Antibody Fv designs against a Paenibacillus AraC/XylS-type helix-turn-helix domain

The starting design was an antibody Fv set against an HTH araC/xylS-type domain-containing protein from an unclassified Paenibacillus, mainly along the target's last long helix and the loop before it. All structures and binding outcomes here were computed, and none was measured.

Target sequence: MIRKINDLIHKEYANPNLSLNWIADELDMSSIYLSRVYKQQTLAAIVDVINNVRMERAKEFLLNTDWPIVDIAVKSGYTSSSYFHRMFKKSFSVTPSDYRKMNLG

Starting design: VH: EVQLVQSGAEVKKPGSSVKVSCKASGYTFAIYFIHWVRQAPGQSLEWIGYIILLDGQTDYNQKFKNRATLTVDNPTNTAYMELSSLRSEDTAFYYCVNEYDGLQYWGQGTLVTVSS VL: DIQLTQSPSTLSASVGDRVTITCRASESASDDGKSDVTWFQQKPGKAPKLLMYATDKLASGVPSRFSGSGSGTEFTLTISSLQPDDFATYYCQQIDDDYLSFGQGTKVEVK

Numbering runs sequentially along each chain, without an antibody numbering scheme. Heavy-chain aromatics lay against target Tyr83, Met87 and Lys90, while heavy-chain Asp101 hydrogen-bonded to the target loop at Thr79 and Ser80. Acidic residues from both chains paired with target Arg86 and Lys89. Each mutant was compared with its parent, the best design up to that point.

Mutant 1. Light-chain Asp98→Tyr replaced a CDR-L3 residue that formed a salt bridge with target Arg86. Predicted affinity decreased sharply, and the Fv could not be placed reliably. A neutral ring cannot pair charges with arginine, which probably explained the loss.

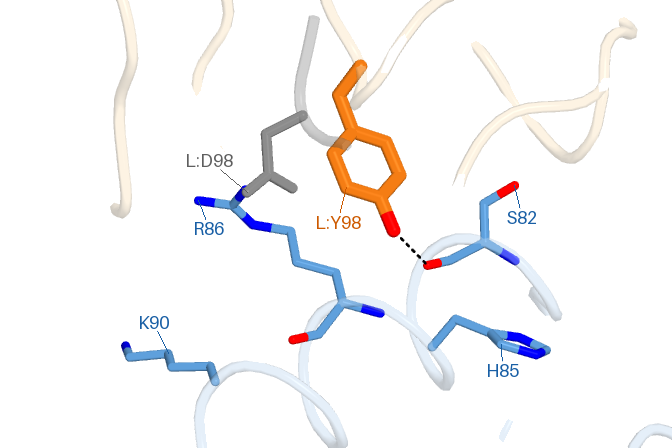
Light-chain Asp98→Tyr near target His85, Arg86 and Lys90, with the old side chain gray, the new one orange and target residues blue. Dashes in these pictures mark polar contacts in a single prediction; a bond that most other predictions lack is treated as absent in the text.

Mutant 2. Heavy-chain Tyr27→Phe, Thr28→Val and Asp101→Ser came with light-chain Asp32→Glu. Tyr27 had grazed target Asn21, Thr28 had no lasting contact, and Asp101 held the Thr79 loop. Asp32 touched target Ile69 and hydrogen-bonded to His85. The modelled interaction got much weaker, leaving no dependable structure. Losing Asp101's hydrogen bonds was a plausible cause, but was not tested separately.

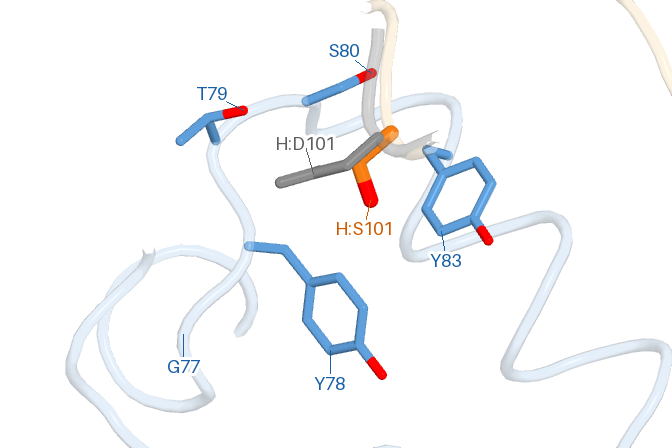
Heavy-chain Asp101→Ser in the parent's pose, near target Thr79, Ser80 and Tyr83.

Mutant 3. Heavy-chain Tyr32→Val and Tyr100→Gln removed rings lying on target Met87 and Tyr83, respectively. Light-chain Asp32→Met replaced the partner of target His85, and light-chain Lys57→Pro a residue brushing target Thr79. The result was a large predicted loss, with the binding mode unresolved. Giving up two rings and a hydrogen bond together may have been too costly.

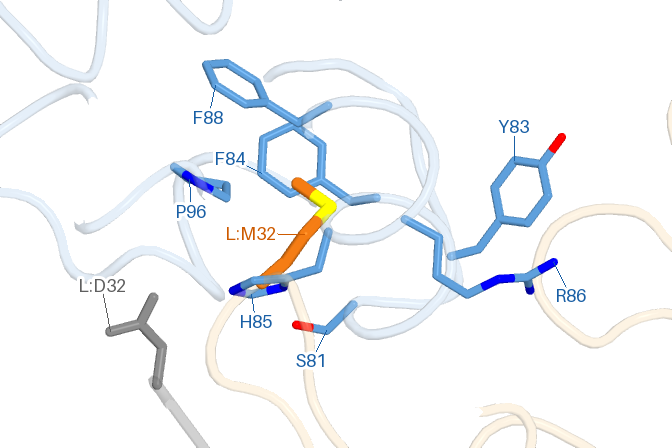
Light-chain Asp32→Met in the parent's pose, near target Ser81, His85 and Pro96.

Mutant 4. Heavy-chain Tyr100→Ile changed only the CDR-H3 ring resting against target Tyr83. This was predicted to impair binding severely, and no clear pose emerged. Hydrophobicity alone seemed insufficient, perhaps because a branched side chain lacks tyrosine's flat face and hydroxyl.

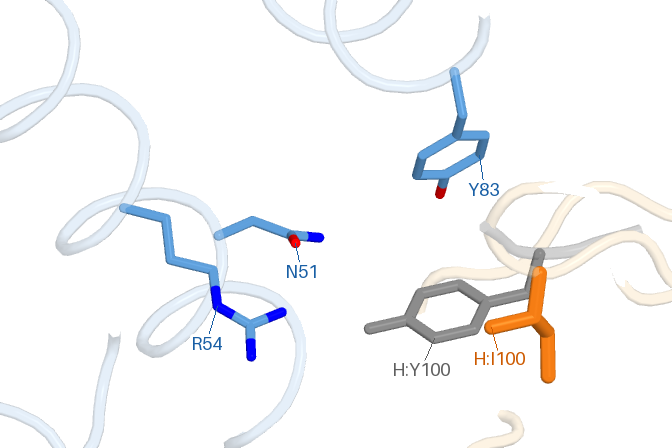
Heavy-chain Tyr100→Ile in the parent's pose, near target Asn51, Arg54 and Tyr83.

Mutant 5. Light-chain Asp32→His altered the CDR-L1 contact with target Ile69 and His85. Predicted affinity fell steeply, and the placement became uncertain. A short carboxylate may have suited His85 best, consistent with the glutamate and methionine mutants, although those carried other mutations.

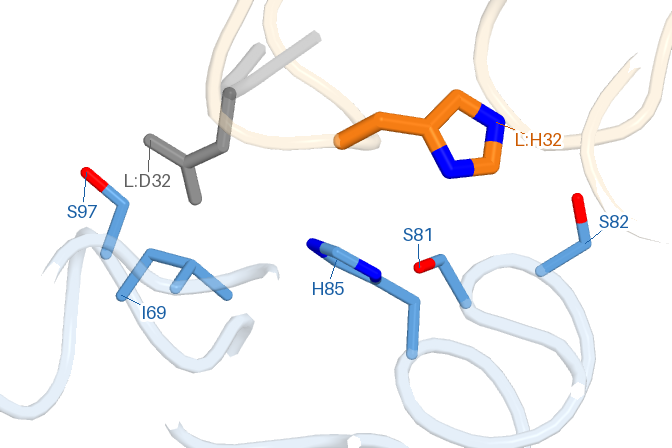
Light-chain Asp32→His near target Ile69, His85 and Ser97.

Mutant 6. Heavy-chain Tyr27→Ser accompanied light-chain Asp36→Glu, Ala54→Gly and Ile95→Gly. The first three old residues only skimmed the target, at Asn21, Ser80–Ser82 and Thr79, respectively, whereas Ile95 leaned on Arg86. The modelled interaction got stronger, and this mutant became the parent.

Glu36 hydrogen-bonded to the side chains of target Ser80 and Ser82 and the backbone of Ser81 and Ser82. Ser27 and Gly95 made only glancing contacts, and Gly54 none that persisted. Heavy-chain Phe29 gained packing on target Ser35, and heavy-chain Asp55 a salt bridge to target Lys90. Glutamate's extra reach plausibly helped, though it was not isolated.

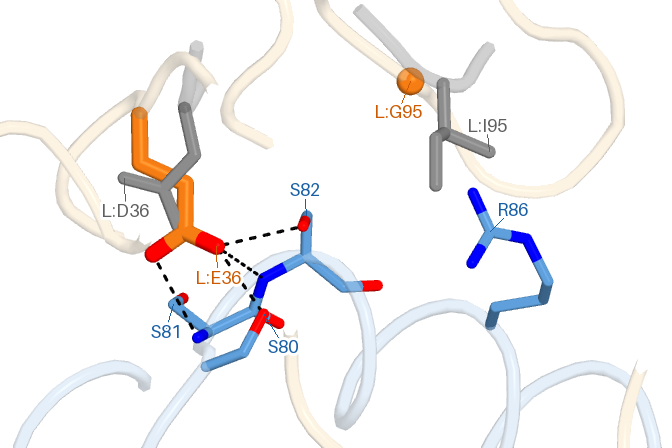
Light-chain Asp36→Glu and Ile95→Gly near target Ser80, Ser81, Ser82 and Arg86.

Mutant 7. Heavy-chain Phe29→Lys replaced a CDR-H1 ring packed against target Leu20 and Ser35. A large predicted loss followed. The lysine found no steady partner, and light-chain Asp98 lost a salt bridge to target Lys89. In this parent, the ring's packing apparently went uncompensated.

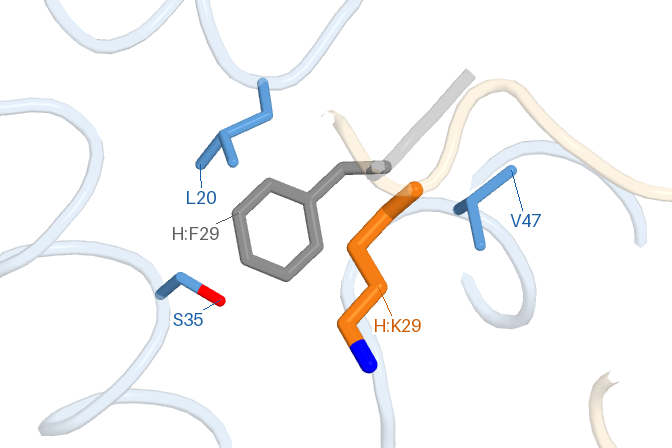
Heavy-chain Phe29→Lys near target Leu20, Ser35 and Val47.

Mutant 8. Light-chain Gly95→Ile restored the original residue where glycine had scarcely reached target Ser82 and Arg86. Predicted affinity increased, and the mutation was carried forward. Ile95 again packed on Arg86, and light-chain Asp98 regained its salt bridge there. Heavy-chain Phe33 and Tyr50 engaged target Lys90, while heavy-chain Asp55 let go of it. Isoleucine probably supported the arginine's aliphatic stem, suggesting that mutant 6 had gained despite its glycine at this position.

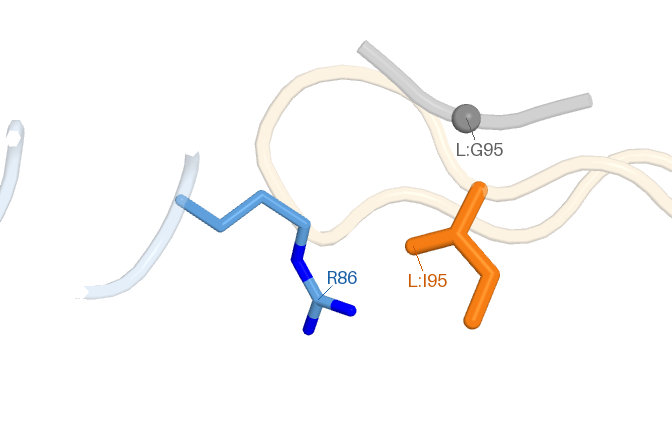
Light-chain Gly95→Ile beside target Arg86.

Mutant 9. Heavy-chain Phe33→Glu came with light-chain Glu36→Gln and Ile95→Tyr. The old residues contacted target Tyr83 and Lys90, Ser80–Ser82, and Arg86, respectively. The combination was predicted to impair binding greatly and gave no trustworthy pose. Three established contacts changed at once, so the loss could not be assigned to one.

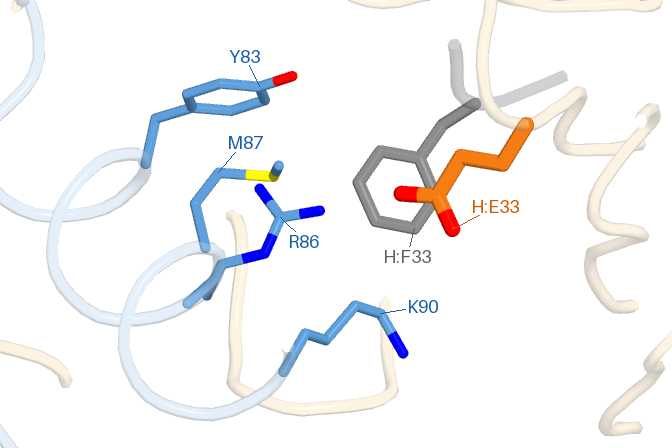
Heavy-chain Phe33→Glu in the parent's pose, near target Tyr83, Met87 and Lys90.

Mutant 10. Light-chain Ile95→Leu exchanged the residue lying against target Arg86 for its isomer. The modelled interaction got far weaker. Leucine nevertheless packed on Arg86, and light-chain Asp97 added a backbone hydrogen bond to it. The contacts did not explain the drop; isoleucine's branching may have suited the loop's shape.

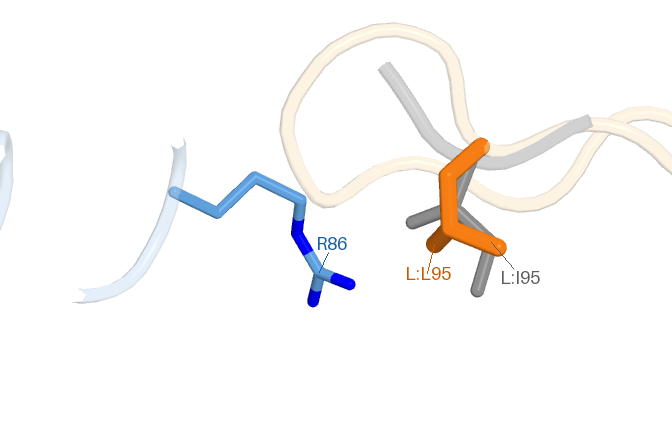
Light-chain Ile95→Leu beside target Arg86.

Mutant 11. Heavy-chain Ser27→Thr, Phe29→Lys and Leu54→Tyr were combined. Ser27 had no stable contact, Phe29 touched target Leu20, and Leu54, in CDR-H2, touched target Asp48. There was a predicted gain, making this the new parent.

Thr27 formed a backbone hydrogen bond to target Asn21, Lys29 hydrogen-bonded to Asn17, and Tyr54 covered Ala45 and Val47. Heavy-chain Phe33 also regained packing on target Met87. Unlike in mutant 7, lysine found a partner, so its value seemed to depend on the surrounding sequence. No single mutation could be credited.

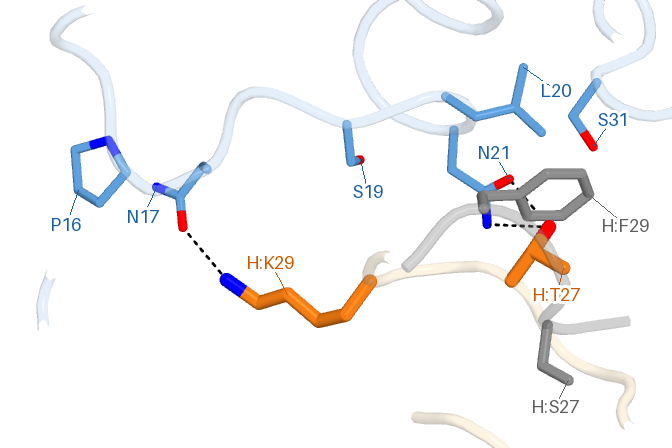
Heavy-chain Phe29→Lys and Ser27→Thr near target Asn17, Leu20 and Asn21, with the old binder overlaid on the new pose.

Mutant 12. Heavy-chain Lys29→Arg, Tyr54→Glu and Asp101→Phe joined light-chain Ile95→Arg. The old residues engaged target Asn17, Ala45 and Val47, the Thr79 loop, and Arg86, respectively. Predicted affinity decreased heavily, with no credible complex. Phenylalanine could not reproduce aspartate's side-chain hydrogen bonds, and the arginine at light-chain 95 may have repelled target Arg86.

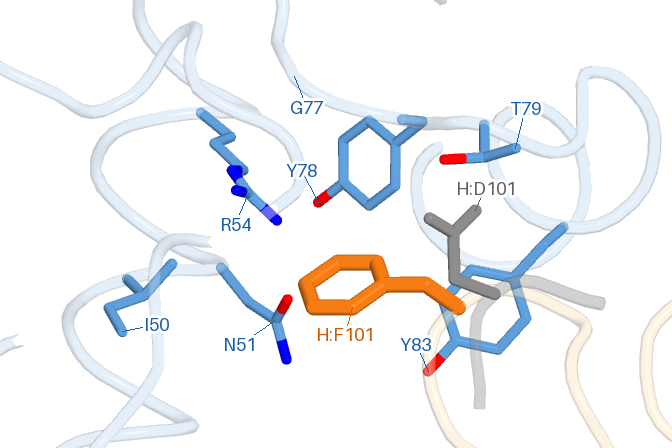
Heavy-chain Asp101→Phe in the parent's pose, near target Tyr78, Thr79 and Tyr83.

Mutant 13. Heavy-chain Ala30→Thr, Phe33→Tyr and Tyr54→Met came with light-chain Asp31→Asn. Ala30 touched target Val47, Phe33 spanned Tyr83, Met87 and Lys90, and Tyr54 covered Ala45 and Val47. Asp31 had no regular partner. The predicted loss was large.

The Fv shifted: Tyr33 lay on target Tyr83 and Arg86, Met54 moved to Tyr83, and Thr30 and Asn31 held no steady contacts. Heavy-chain Tyr32, Glu99 and Tyr100 lost packing on target Met87 or Tyr83. Added bulk and polarity in CDR-H1 may have dislodged the original arrangement.

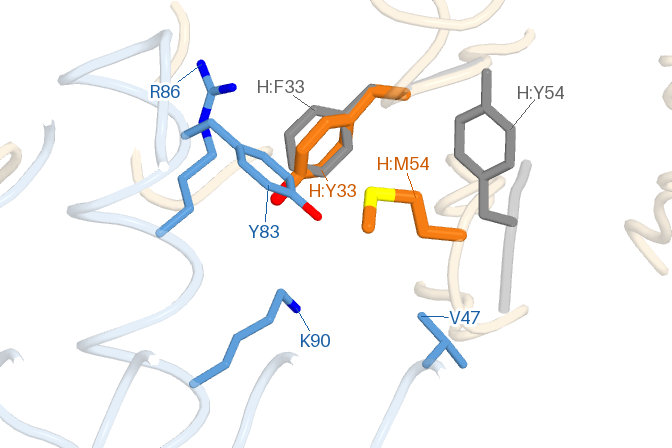
Heavy-chain Phe33→Tyr and Tyr54→Met near target Val47, Tyr83 and Arg86, with the old binder overlaid on the new pose.

Mutant 14. Heavy-chain Thr27→Leu accompanied light-chain Asp31→Gln, Lys34→Asn and Ile95→Trp. Thr27 had a backbone hydrogen bond to target Asn21, Asp31 was essentially free, Lys34 grazed target Val70 and Ser81, and Ile95 supported Arg86. The modelled interaction weakened greatly and no pose stood out. Tryptophan was a reasonable suspect, since even leucine had been costly there.

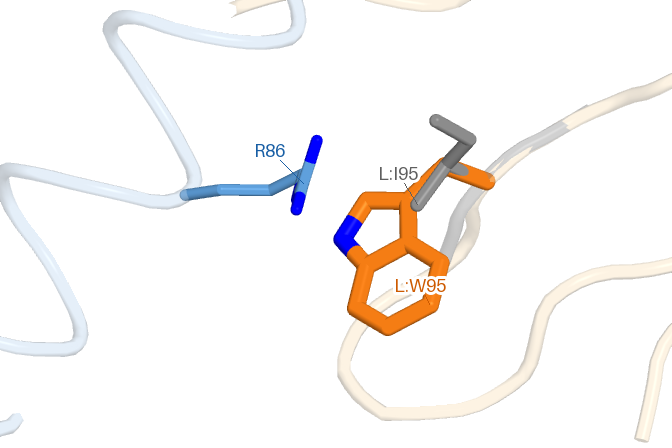
Light-chain Ile95→Trp in the parent's pose, beside target Arg86.

Mutant 15. Heavy-chain Tyr50→Ile removed a CDR-H2 hydrogen bond to target Lys90. Predicted affinity dropped substantially. Isoleucine only brushed target Arg86, and heavy-chain Ile52 lost its packing on Lys90. The tyrosine's reach and hydroxyl probably helped hold that lysine in place.

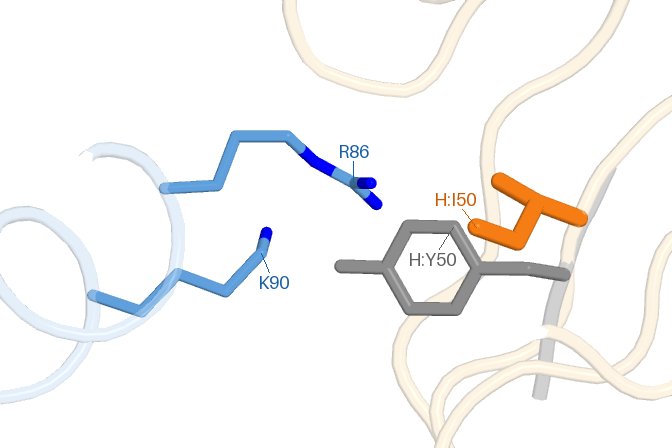
Heavy-chain Tyr50→Ile near target Arg86 and Lys90.

Mutant 16. Heavy-chain Glu99→Leu replaced a CDR-H3 residue that touched target Tyr83 and formed a salt bridge with Arg86. It was predicted to impair binding badly, and the model settled on no reliable pose. As in mutant 1, removing an acidic partner of Arg86 was the likely cause.

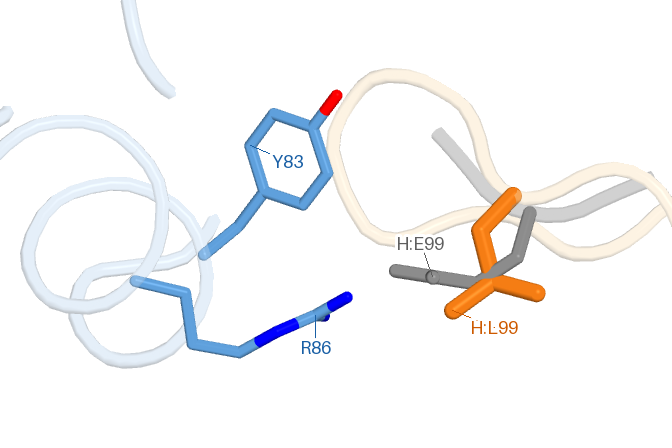
Heavy-chain Glu99→Leu in the parent's pose, near target Tyr83 and Arg86.

Mutant 11 was the best design overall, with a confidently modelled interface and a large predicted gain over the start. Its net mutations were heavy-chain Tyr27→Thr, Phe29→Lys and Leu54→Tyr, and light-chain Asp36→Glu and Ala54→Gly.

Final design: VH: EVQLVQSGAEVKKPGSSVKVSCKASGTTKAIYFIHWVRQAPGQSLEWIGYIILYDGQTDYNQKFKNRATLTVDNPTNTAYMELSSLRSEDTAFYYCVNEYDGLQYWGQGTLVTVSS VL: DIQLTQSPSTLSASVGDRVTITCRASESASDDGKSEVTWFQQKPGKAPKLLMYGTDKLASGVPSRFSGSGSGTEFTLTISSLQPDDFATYYCQQIDDDYLSFGQGTKVEVK

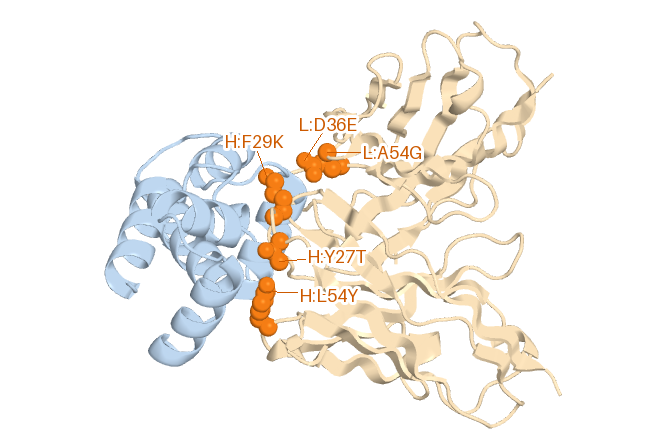
The final complex, with the target pale blue, the binder pale orange and side chains differing from the start as orange spheres.

The predictions favored surrounding target Arg86 with two acids, heavy-chain Glu99 and light-chain Asp98, plus isoleucine at light-chain 95. They also favored heavy-chain Tyr100 against target Tyr83, heavy-chain Tyr50 hydrogen-bonding to target Lys90, and light-chain Asp32 at target His85. Single mutations supported each choice.

Evidence came only from combined mutations for heavy-chain Asp101 and light-chain Glu36 along target Thr79–Ser82, heavy-chain Tyr32 and Phe33 over target Met87, and heavy-chain Tyr54 over target Ala45 and Val47. Heavy-chain Lys29 was favored only alongside Thr27 and Tyr54. The predictions argued against neutralizing the acids around target Arg86, trading heavy-chain Tyr50 or Tyr100 for an aliphatic side chain, or assuming that leucine could stand in for light-chain Ile95.